Nanobody edits against a Streptomyces anti-sigma factor antagonist

The target was an anti-sigma factor antagonist from Streptomyces, or possibly one domain of it. Its site was a mostly helical surface with neighboring loops. The structures and binding changes described here were all computed, and none was measured.

Target sequence: MTEETSWLGGTAPDWPGGRAQNCVRVSECAEPGAWVVKVEGALDMDSMDPFAQALMAAAHRMPRVVVDASGVIFADSMFLNLLLRVRPETHVVVAAPRPNLRRLLELTGVDRVLDVCETVSDALS

Starting nanobody: EVQLAESGGGLVEPGGSLRLSCAASGRISSILAMGWGRQAPGKQRELVATILLLDITFYVDSVKGRFTISRDNAKNTVYLQMNSLKPEDTAVYYCNAISVSRDDGPQESWGQGTQVTVSS

Predicted structure:
């Protein structure tokens, strides 16, 4: 119910009378041979910049970057485009996508060209 | 609601080329990706190429270097240029579109399909 509630119960039928300010949080953690970037919130053109900056910086420095997607409640093509653009620079792994993000990755076929893992632990192995 | 109309299929010899077209209409403003899938007899439909709104493209390995997806935004049309065709490329090719909204999440639309046959 939690993931369905994120899409249904959090009803954001439009940008309400105007766009609501979206709170996106990005945190980072170093691991042996990898960099973990955790992102939380709804990712779109207006909210993507903090995540994009962290991801691109990590891709320049690390042979593997794990995107912990467990807090992503919405993503659009900007998120997918970003992942695909950094793919040549580093081994990008998307970890713990919620059901709707997992479905988006499957429907677009992105999961056939990027690694997707159920947990961050699996992505680090 | 998104409607998709494919064209350009046909019969070709191995090594030949075809260009498929797909025009989108209806609620096109919610589309974030378009692509092509194919279904051979007795097999499941598989995605083969995708183009995102910023023209980032990707392909499954079996068609890399041979197939090219492109888009004409003014016509809301995507194309699949298929070169160096092999008998294993024989399938019905379907256009698809992925749309997303915060209310409904990811949704998928498919066209009616166009037959591509590669035979010697």
């Amino acid at each position: 119910m939690t993931e369905e509630t994120s899409w249904l119960g959090g009803t954001a039928p439009d940008w309400p009378g105007g766009r609501a300010q979206n709170c996106v949080r990005v945190s980072e953690c170093a691991e042996p041979g990898a960099w973990v970037v955790k992102v939380e919130g709804a990712l779109d053109m207006d909210s993507m910049d903090p995540f994009a900056q962290a991801l691109m910086a990590a891709a320049h420095r690390m042979p593997r970057v794990v995107v912990d997607a467990s807090g992503v409640i919405f993503a659009d093509s900007m998120f997918l485009n970003l992942l695909l653009r950094v793919r040549p620079e580093t081994h990008v792994v998307v970890a713990a996508p919620r059901p709707n993000l997992r479905r988006l990755l499957e429907l677009t076929g992105v999961d056939r060209v990027l690694d997707v893992c159920e947990t961050v632990s699996d992505a680090l192995s | 609601e998104v409607q998709l109309a494919e064209s350009g299929g046909g019969l070709v010899e191995p090594g030949g080329s075809l260009r498929l077209s797909c025009a989108a209409s209806g609620r096109i403003s919610s589309i974030l990706a378009m692509g092509w899938g194919r279904q051979a007899p007795g097999k499941q439909r598989e995605l083969v190429a995708t183009i995102l709104l910023l023209d980032i493209t990707f392909y499954v390995d079996s068609v890399k270097g041979r197939f090219t997806i492109s888009r004409d935004n003014a016509k809301n049309t995507v194309y699949l240029q298929m070169n160096s065709l092999k008998p294993e490329d024989t399938a019905v090719y379907y256009c698809n579109a992925i749309s997303v909204s915060r209310d409904d999440g990811p949704q998928e639309s498919w066209g009616q399909g166009t037959q591509v046959t590669v035979s010697s």

Numbering runs sequentially along each chain, with no antibody scheme applied. Every edit was in the binder, and each mutant was built on and compared with the best design so far, the incumbent.

With lysine in place of Pro106, predicted binding deteriorated sharply. This CDR3 proline had rested against the target's Asn100 and Leu104, its backbone hydrogen-bonded to Arg103. The mutant could not be placed reliably. A flexible, positive side chain may be a poor substitute for a rigid ring beside that arginine.

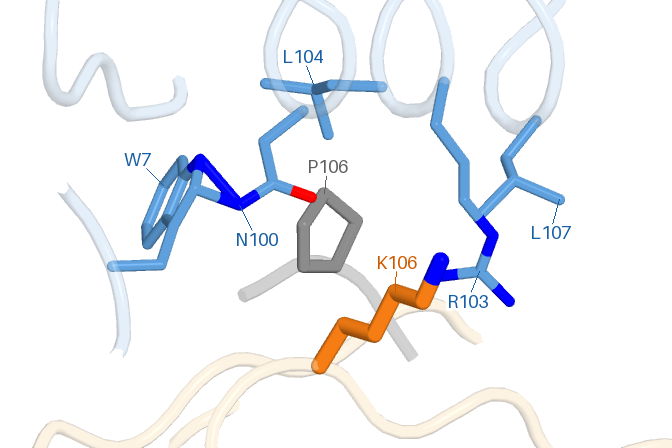
Lysine in place of Pro106, overlaid on the earlier pose near target Asn100, Arg103 and Leu104, with the old side chain gray, the new one orange and target residues blue. In every panel, a dashed line is a polar contact in that particular model; the description keeps to bonds found in a majority of the models.

For tyrosine in place of Leu32 plus histidine in place of Pro106, the computed verdict was much worse. Leu32, in CDR1, had touched the target's Asp76, Ser77 and Leu104. Again no dependable pose emerged, and either larger ring could have been responsible.

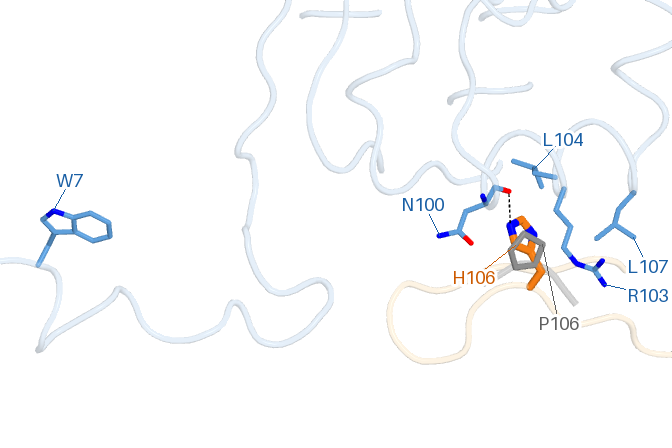
Histidine in place of Pro106, near target Asn100, Arg103 and Leu104.

Phenylalanine in place of Leu54 with arginine in place of Phe58, both in CDR2, gave weaker computed binding. Phe58 had covered a largely nonpolar target patch of Leu84, Thr108, Gly109, Val110 and Val113. In a shifted pose, arginine kept only Val113 of these and approached the target's Arg112, where repulsion seems likely. Phe54 traded the target's Met78 for Leu84 and Arg85.

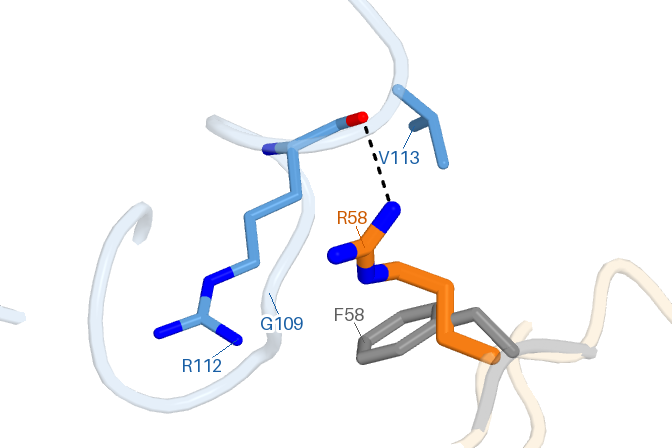
Arginine in place of Phe58, near target Arg112 and Val113, with the old binder overlaid on the new pose.

Alanine in place of Ser101 and glycine in place of Pro106 produced looser predicted binding than the incumbent's. Position 101 only grazed the target's Phe74 either way. Glycine gave up the proline's packing and its bond to target Arg103, and the pose moved, making it the likelier culprit.

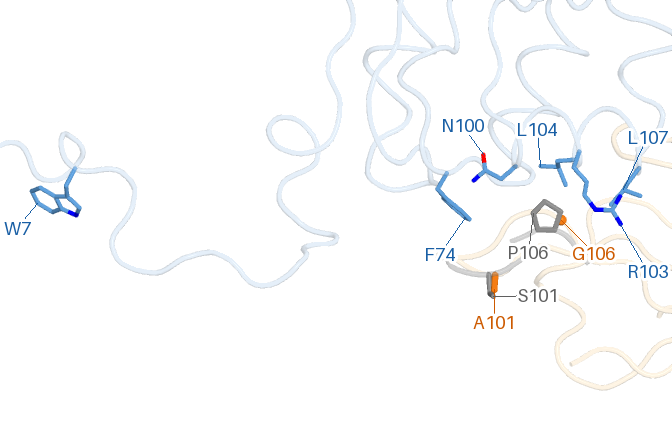
Glycine in place of Pro106 and alanine in place of Ser101, with target Phe74, Asn100, Arg103 and Leu104.

If I had to sum up the prediction for proline in place of Leu52 and tyrosine in place of Leu54, it'd be "worse". These CDR2 leucines had lain along the target's Met78, Leu80 and Asn81, and their replacements hardly reached the target. The binder's Thr50 also lost its hydrogen bond to the backbone of target Thr108.

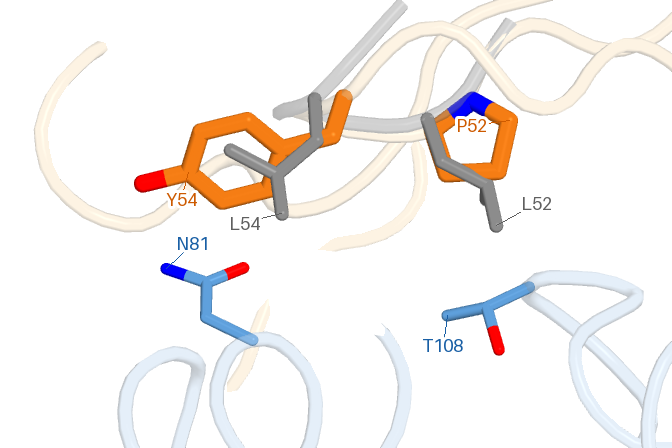
Tyrosine in place of Leu54 and proline in place of Leu52, near target Asn81 and Thr108, with the old binder overlaid on the new pose.

Following phenylalanine in place of Leu54 and asparagine in place of Phe58, the target was expected to be bound less well. Phe54 touched only the target's Asn81, and Asn58 only its Val113. A small amide probably covered the nonpolar patch poorly, though the edits could not be separated.

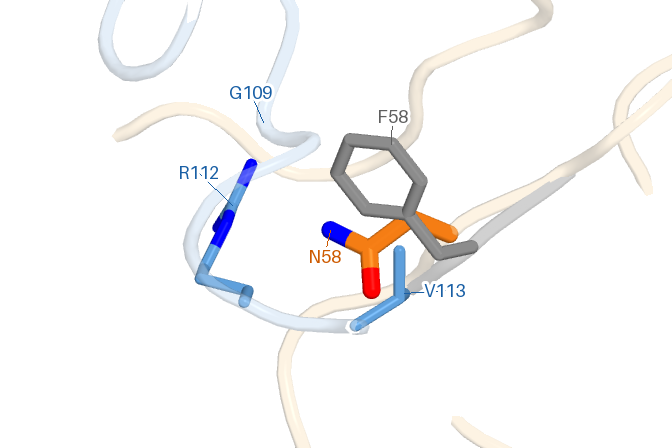
Asparagine in place of Phe58, near target Gly109, Arg112 and Val113, with the old binder overlaid on the new pose.

After tryptophan in place of Leu53, modelled binding deteriorated. The CDR2 leucine had sat against the target's Ser77, whereas tryptophan merely brushed Trp7, Ser77 and Asn81. The pose shifted and the binder's Pro106 lost its bond to target Arg103, suggesting that bulk here disturbed the far side of the interface.

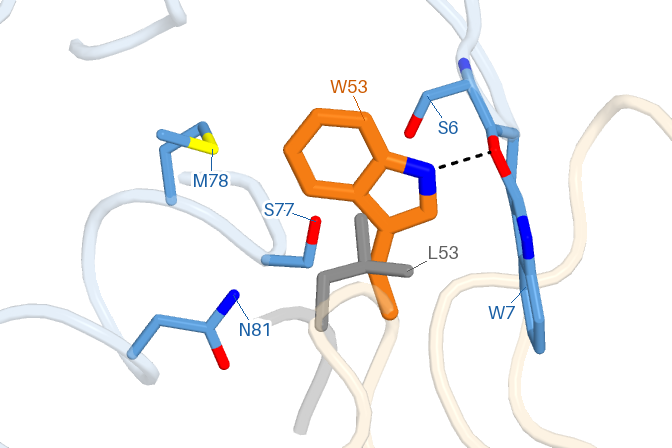
Tryptophan in place of Leu53, near target Trp7, Ser77 and Asn81.

The verdict on tyrosine in place of Leu52 was much worse predicted binding. It left the target's Leu80 and Asn81 for Leu84, Thr108 and Val110, hydrogen-bonding to the Thr108 backbone. Meanwhile the binder's Thr50 lost that same partner and its Phe58 lost target Leu84. The tyrosine apparently gained contacts by displacing its neighbors.

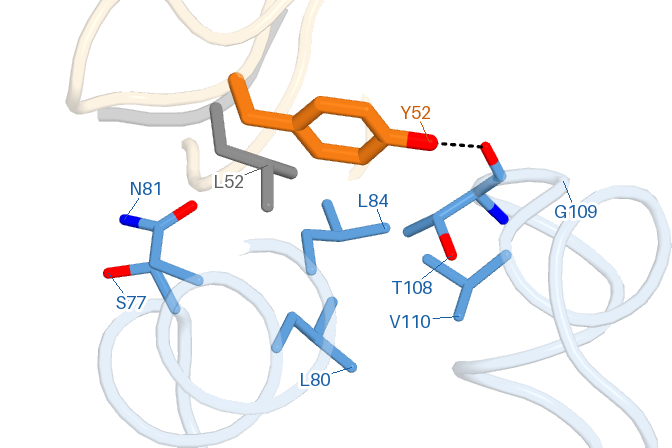
Tyrosine in place of Leu52, among target Leu80, Asn81, Leu84, Thr108 and Val110.

Asparagine in place of Ile98 with serine in place of Arg102, both in CDR3, was computed to bind far more weakly. Ile98 had packed against the target's Leu107 and Thr108, while Arg102 had lain on its Phe74 and formed a salt bridge with its Asp44. No trustworthy pose remained to show which loss mattered.

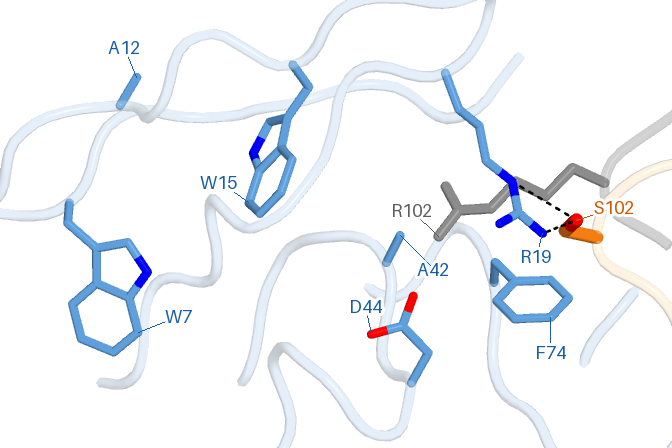
Serine in place of Arg102, near target Asp44 and Phe74.

Tyrosine in place of Phe58 and methionine in place of Arg102 produced roughly equivalent predicted binding, and the incumbent stayed. Methionine kept the target's Phe74 without the salt bridge, and tyrosine moved off the nonpolar patch onto target Arg112. In the shifted pose the binder's Ala33 and Leu52 picked up target Thr108, perhaps compensating.

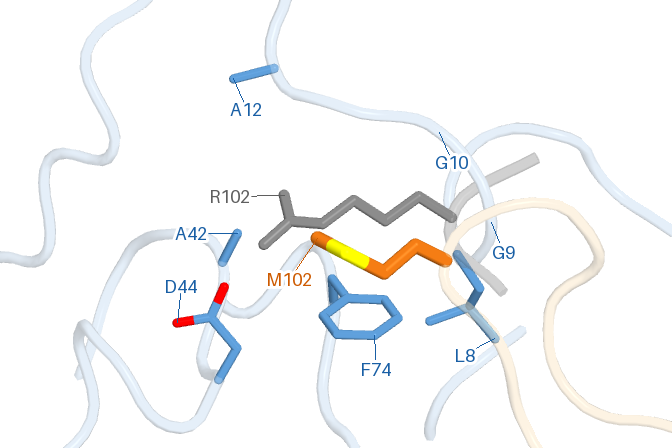
Methionine in place of Arg102, near target Asp44 and Phe74.

Summed up, the prediction for phenylalanine in place of Leu53 and leucine in place of Ile98 was "far worse". The mutant had no reliable pose. Another aromatic near target Ser77 or altered branching against target Leu107 and Thr108 might have caused that, but no contacts were available to decide.

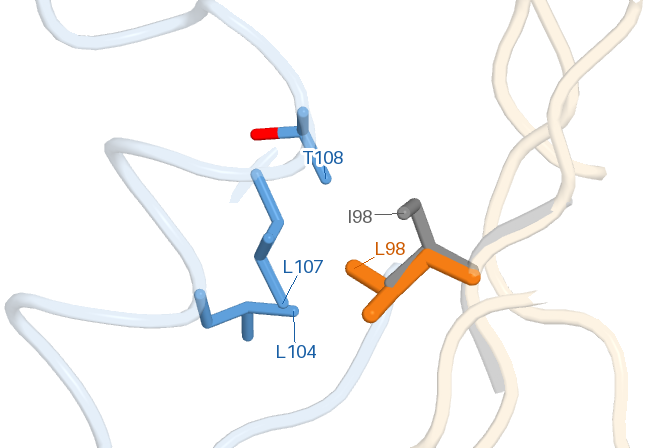
Leucine in place of Ile98, overlaid on the earlier pose near target Leu104, Leu107 and Thr108.

Following glutamine in place of Leu54, the target was expected to be bound about as well as by the incumbent, which was kept. Glutamine hydrogen-bonded to the target's Asn81 and touched its Leu84. However, the binder's Thr50 lost its hydrogen bond and its Leu52 came off target Leu80 and Asn81, so gains and losses plausibly cancelled.

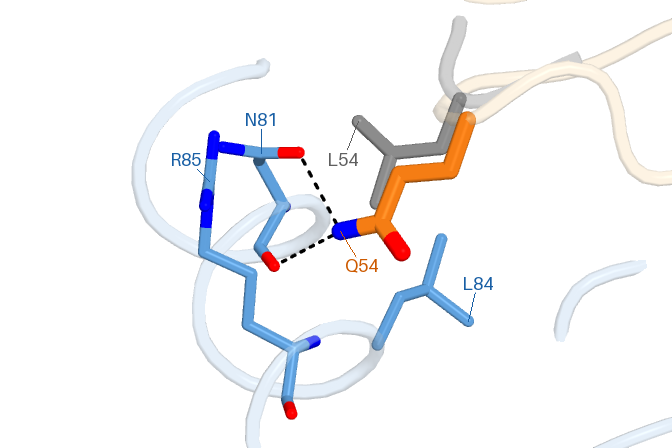
Glutamine in place of Leu54, near target Asn81, Leu84 and Arg85, with the old binder overlaid on the new pose.

With asparagine in place of Leu32 and glutamine in place of Glu108, predicted binding improved, and this mutant became the incumbent. The pose shifted, and where leucine had only packed, Asn32 hydrogen-bonded to both the side chain and backbone of the target's Ser77. Gln108, in CDR3, touched target Leu107 as glutamate had, minus the charge. The new bonds are the more visible explanation, but neither edit was tested alone.

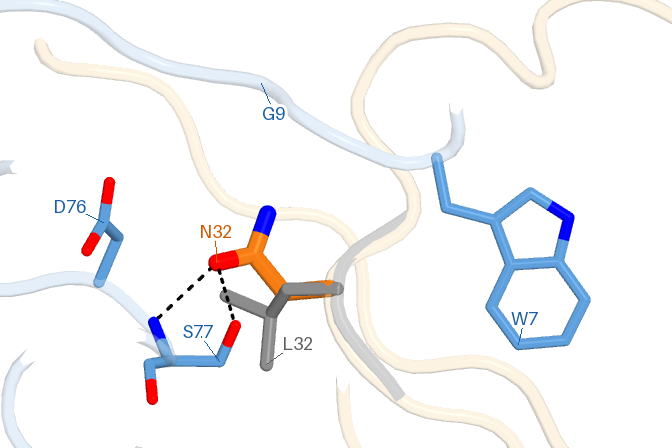
Asparagine in place of Leu32, near target Asp76 and Ser77, with the old binder overlaid on the new pose.

For asparagine in place of Thr50, in CDR2, the computed verdict was worse. Both residues hydrogen-bonded to the backbone of target Thr108, so that contact didn't explain it. The pose did shift, possibly to accommodate the longer side chain.

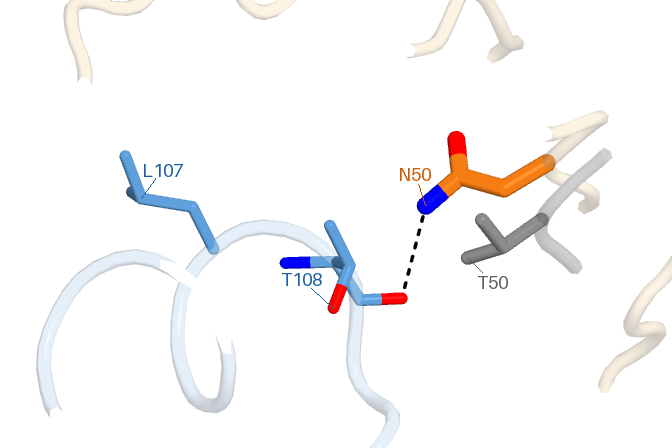
Asparagine in place of Thr50, beside target Leu107 and Thr108.

Glycine in place of Leu54 gave tighter computed binding and was carried forward. The incumbent's leucine had touched the target's Met78, while glycine scarcely met its Asn81. The contacts don't account for the gain, though glycine's backbone freedom may have let CDR2 settle more comfortably.

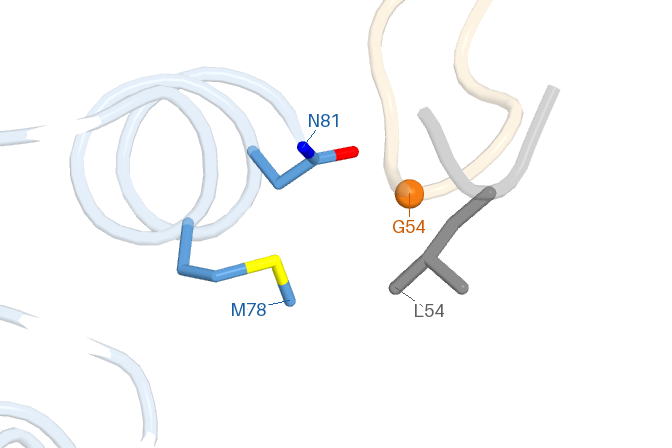
Glycine in place of Leu54, near target Met78 and Asn81.

Alanine in place of Leu52 and phenylalanine in place of Gly105 produced much looser predicted binding. Alanine gave up the leucine's packing against the target's Leu80, Asn81 and Thr108. Phe105, in CDR3, gained the target's Pro99, Asn100 and Arg103, but the adjacent Pro106 lost its backbone hydrogen bond. New bonds from the binder's Leu53 backbone evidently weren't enough.

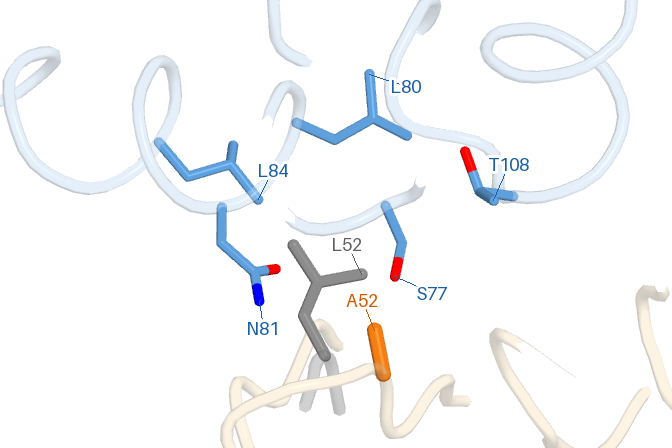
Alanine in place of Leu52, near target Leu80, Asn81 and Thr108.

I'd sum up the prediction for leucine in place of Asn32 and arginine in place of Phe58 as "much worse". Restoring leucine removed the hydrogen bonds to target Ser77, and arginine again left the nonpolar patch to sit by the like-charged target Arg112. The pose moved, and both edits may have contributed.

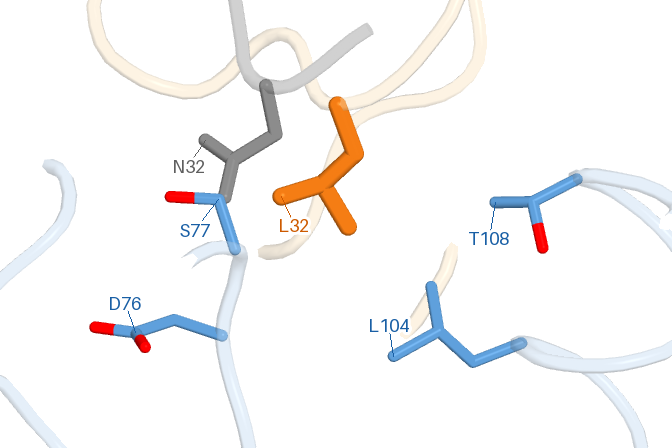
Leucine in place of Asn32, near target Asp76, Ser77, Leu104 and Thr108.

Following asparagine in place of Leu53 and leucine in place of Phe58, the target was expected to be bound better, and both edits were kept. Position 53 only skimmed the target's Ser77 and Asn81, before and after. Leu58 lay against its Leu84, Val110 and Val113, while the binder's Thr50 gained packing on target Thr108. A smaller hydrophobe may have fitted better, although credit belongs to the pair.

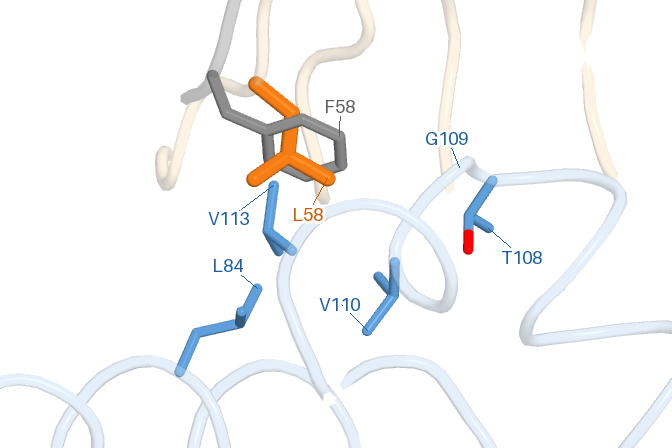
Leucine in place of Phe58, against target Leu84, Val110 and Val113.

That mutant was the best overall, carrying Asn32, Asn53, Gly54, Leu58 and Gln108. It had a confidently modelled interface and far better predicted binding than the start.

Final nanobody: EVQLAESGGGLVEPGGSLRLSCAASGRISSINAMGWGRQAPGKQRELVATILNGDITLYVDSVKGRFTISRDNAKNTVYLQMNSLKPEDTAVYYCNAISVSRDDGPQQSWGQGTQVTVSS

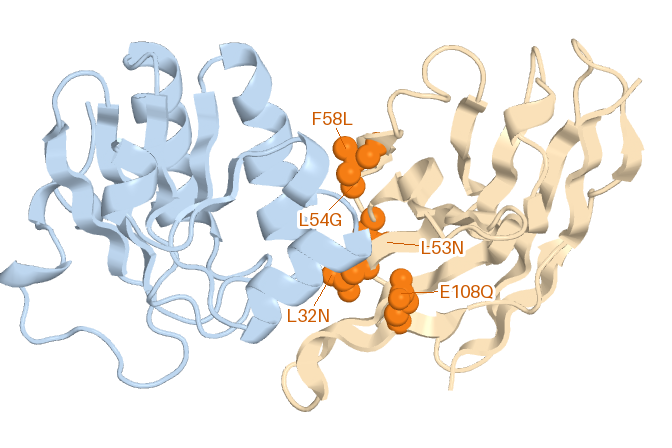
The final complex, with the target pale blue, the binder pale orange and side chains that differ from the start as orange spheres.

The predictions favored medium-sized aliphatic side chains on the target's helices: binder Leu52 against Leu80, Asn81 and Thr108, Leu58 against Leu84, Val110 and Val113, and the unedited Ile56 against Asn81, Leu84 and Arg85. Around these they favored compact polar partners, with binder Asn32 bonding to target Ser77 and Thr50 to the target's Thr108 backbone. Position 54 did best as glycine, whose backbone bonded to target Arg85 in the final model.

In CDR3 they favored keeping Pro106 against target Asn100, Arg103 and Leu104, and probably Ile98 against target Leu107 and Thr108. Binder Arg102 lay on target Phe74 and bonded to Asn22 and Asp44, though a mutant with methionine there held level. They disfavored aromatics at binder positions 52 and 53, and positive charge facing target Arg103 or Arg112. Mutants with an aromatic at 54 or a shrunken residue at 52 also fared poorly, though always alongside another edit.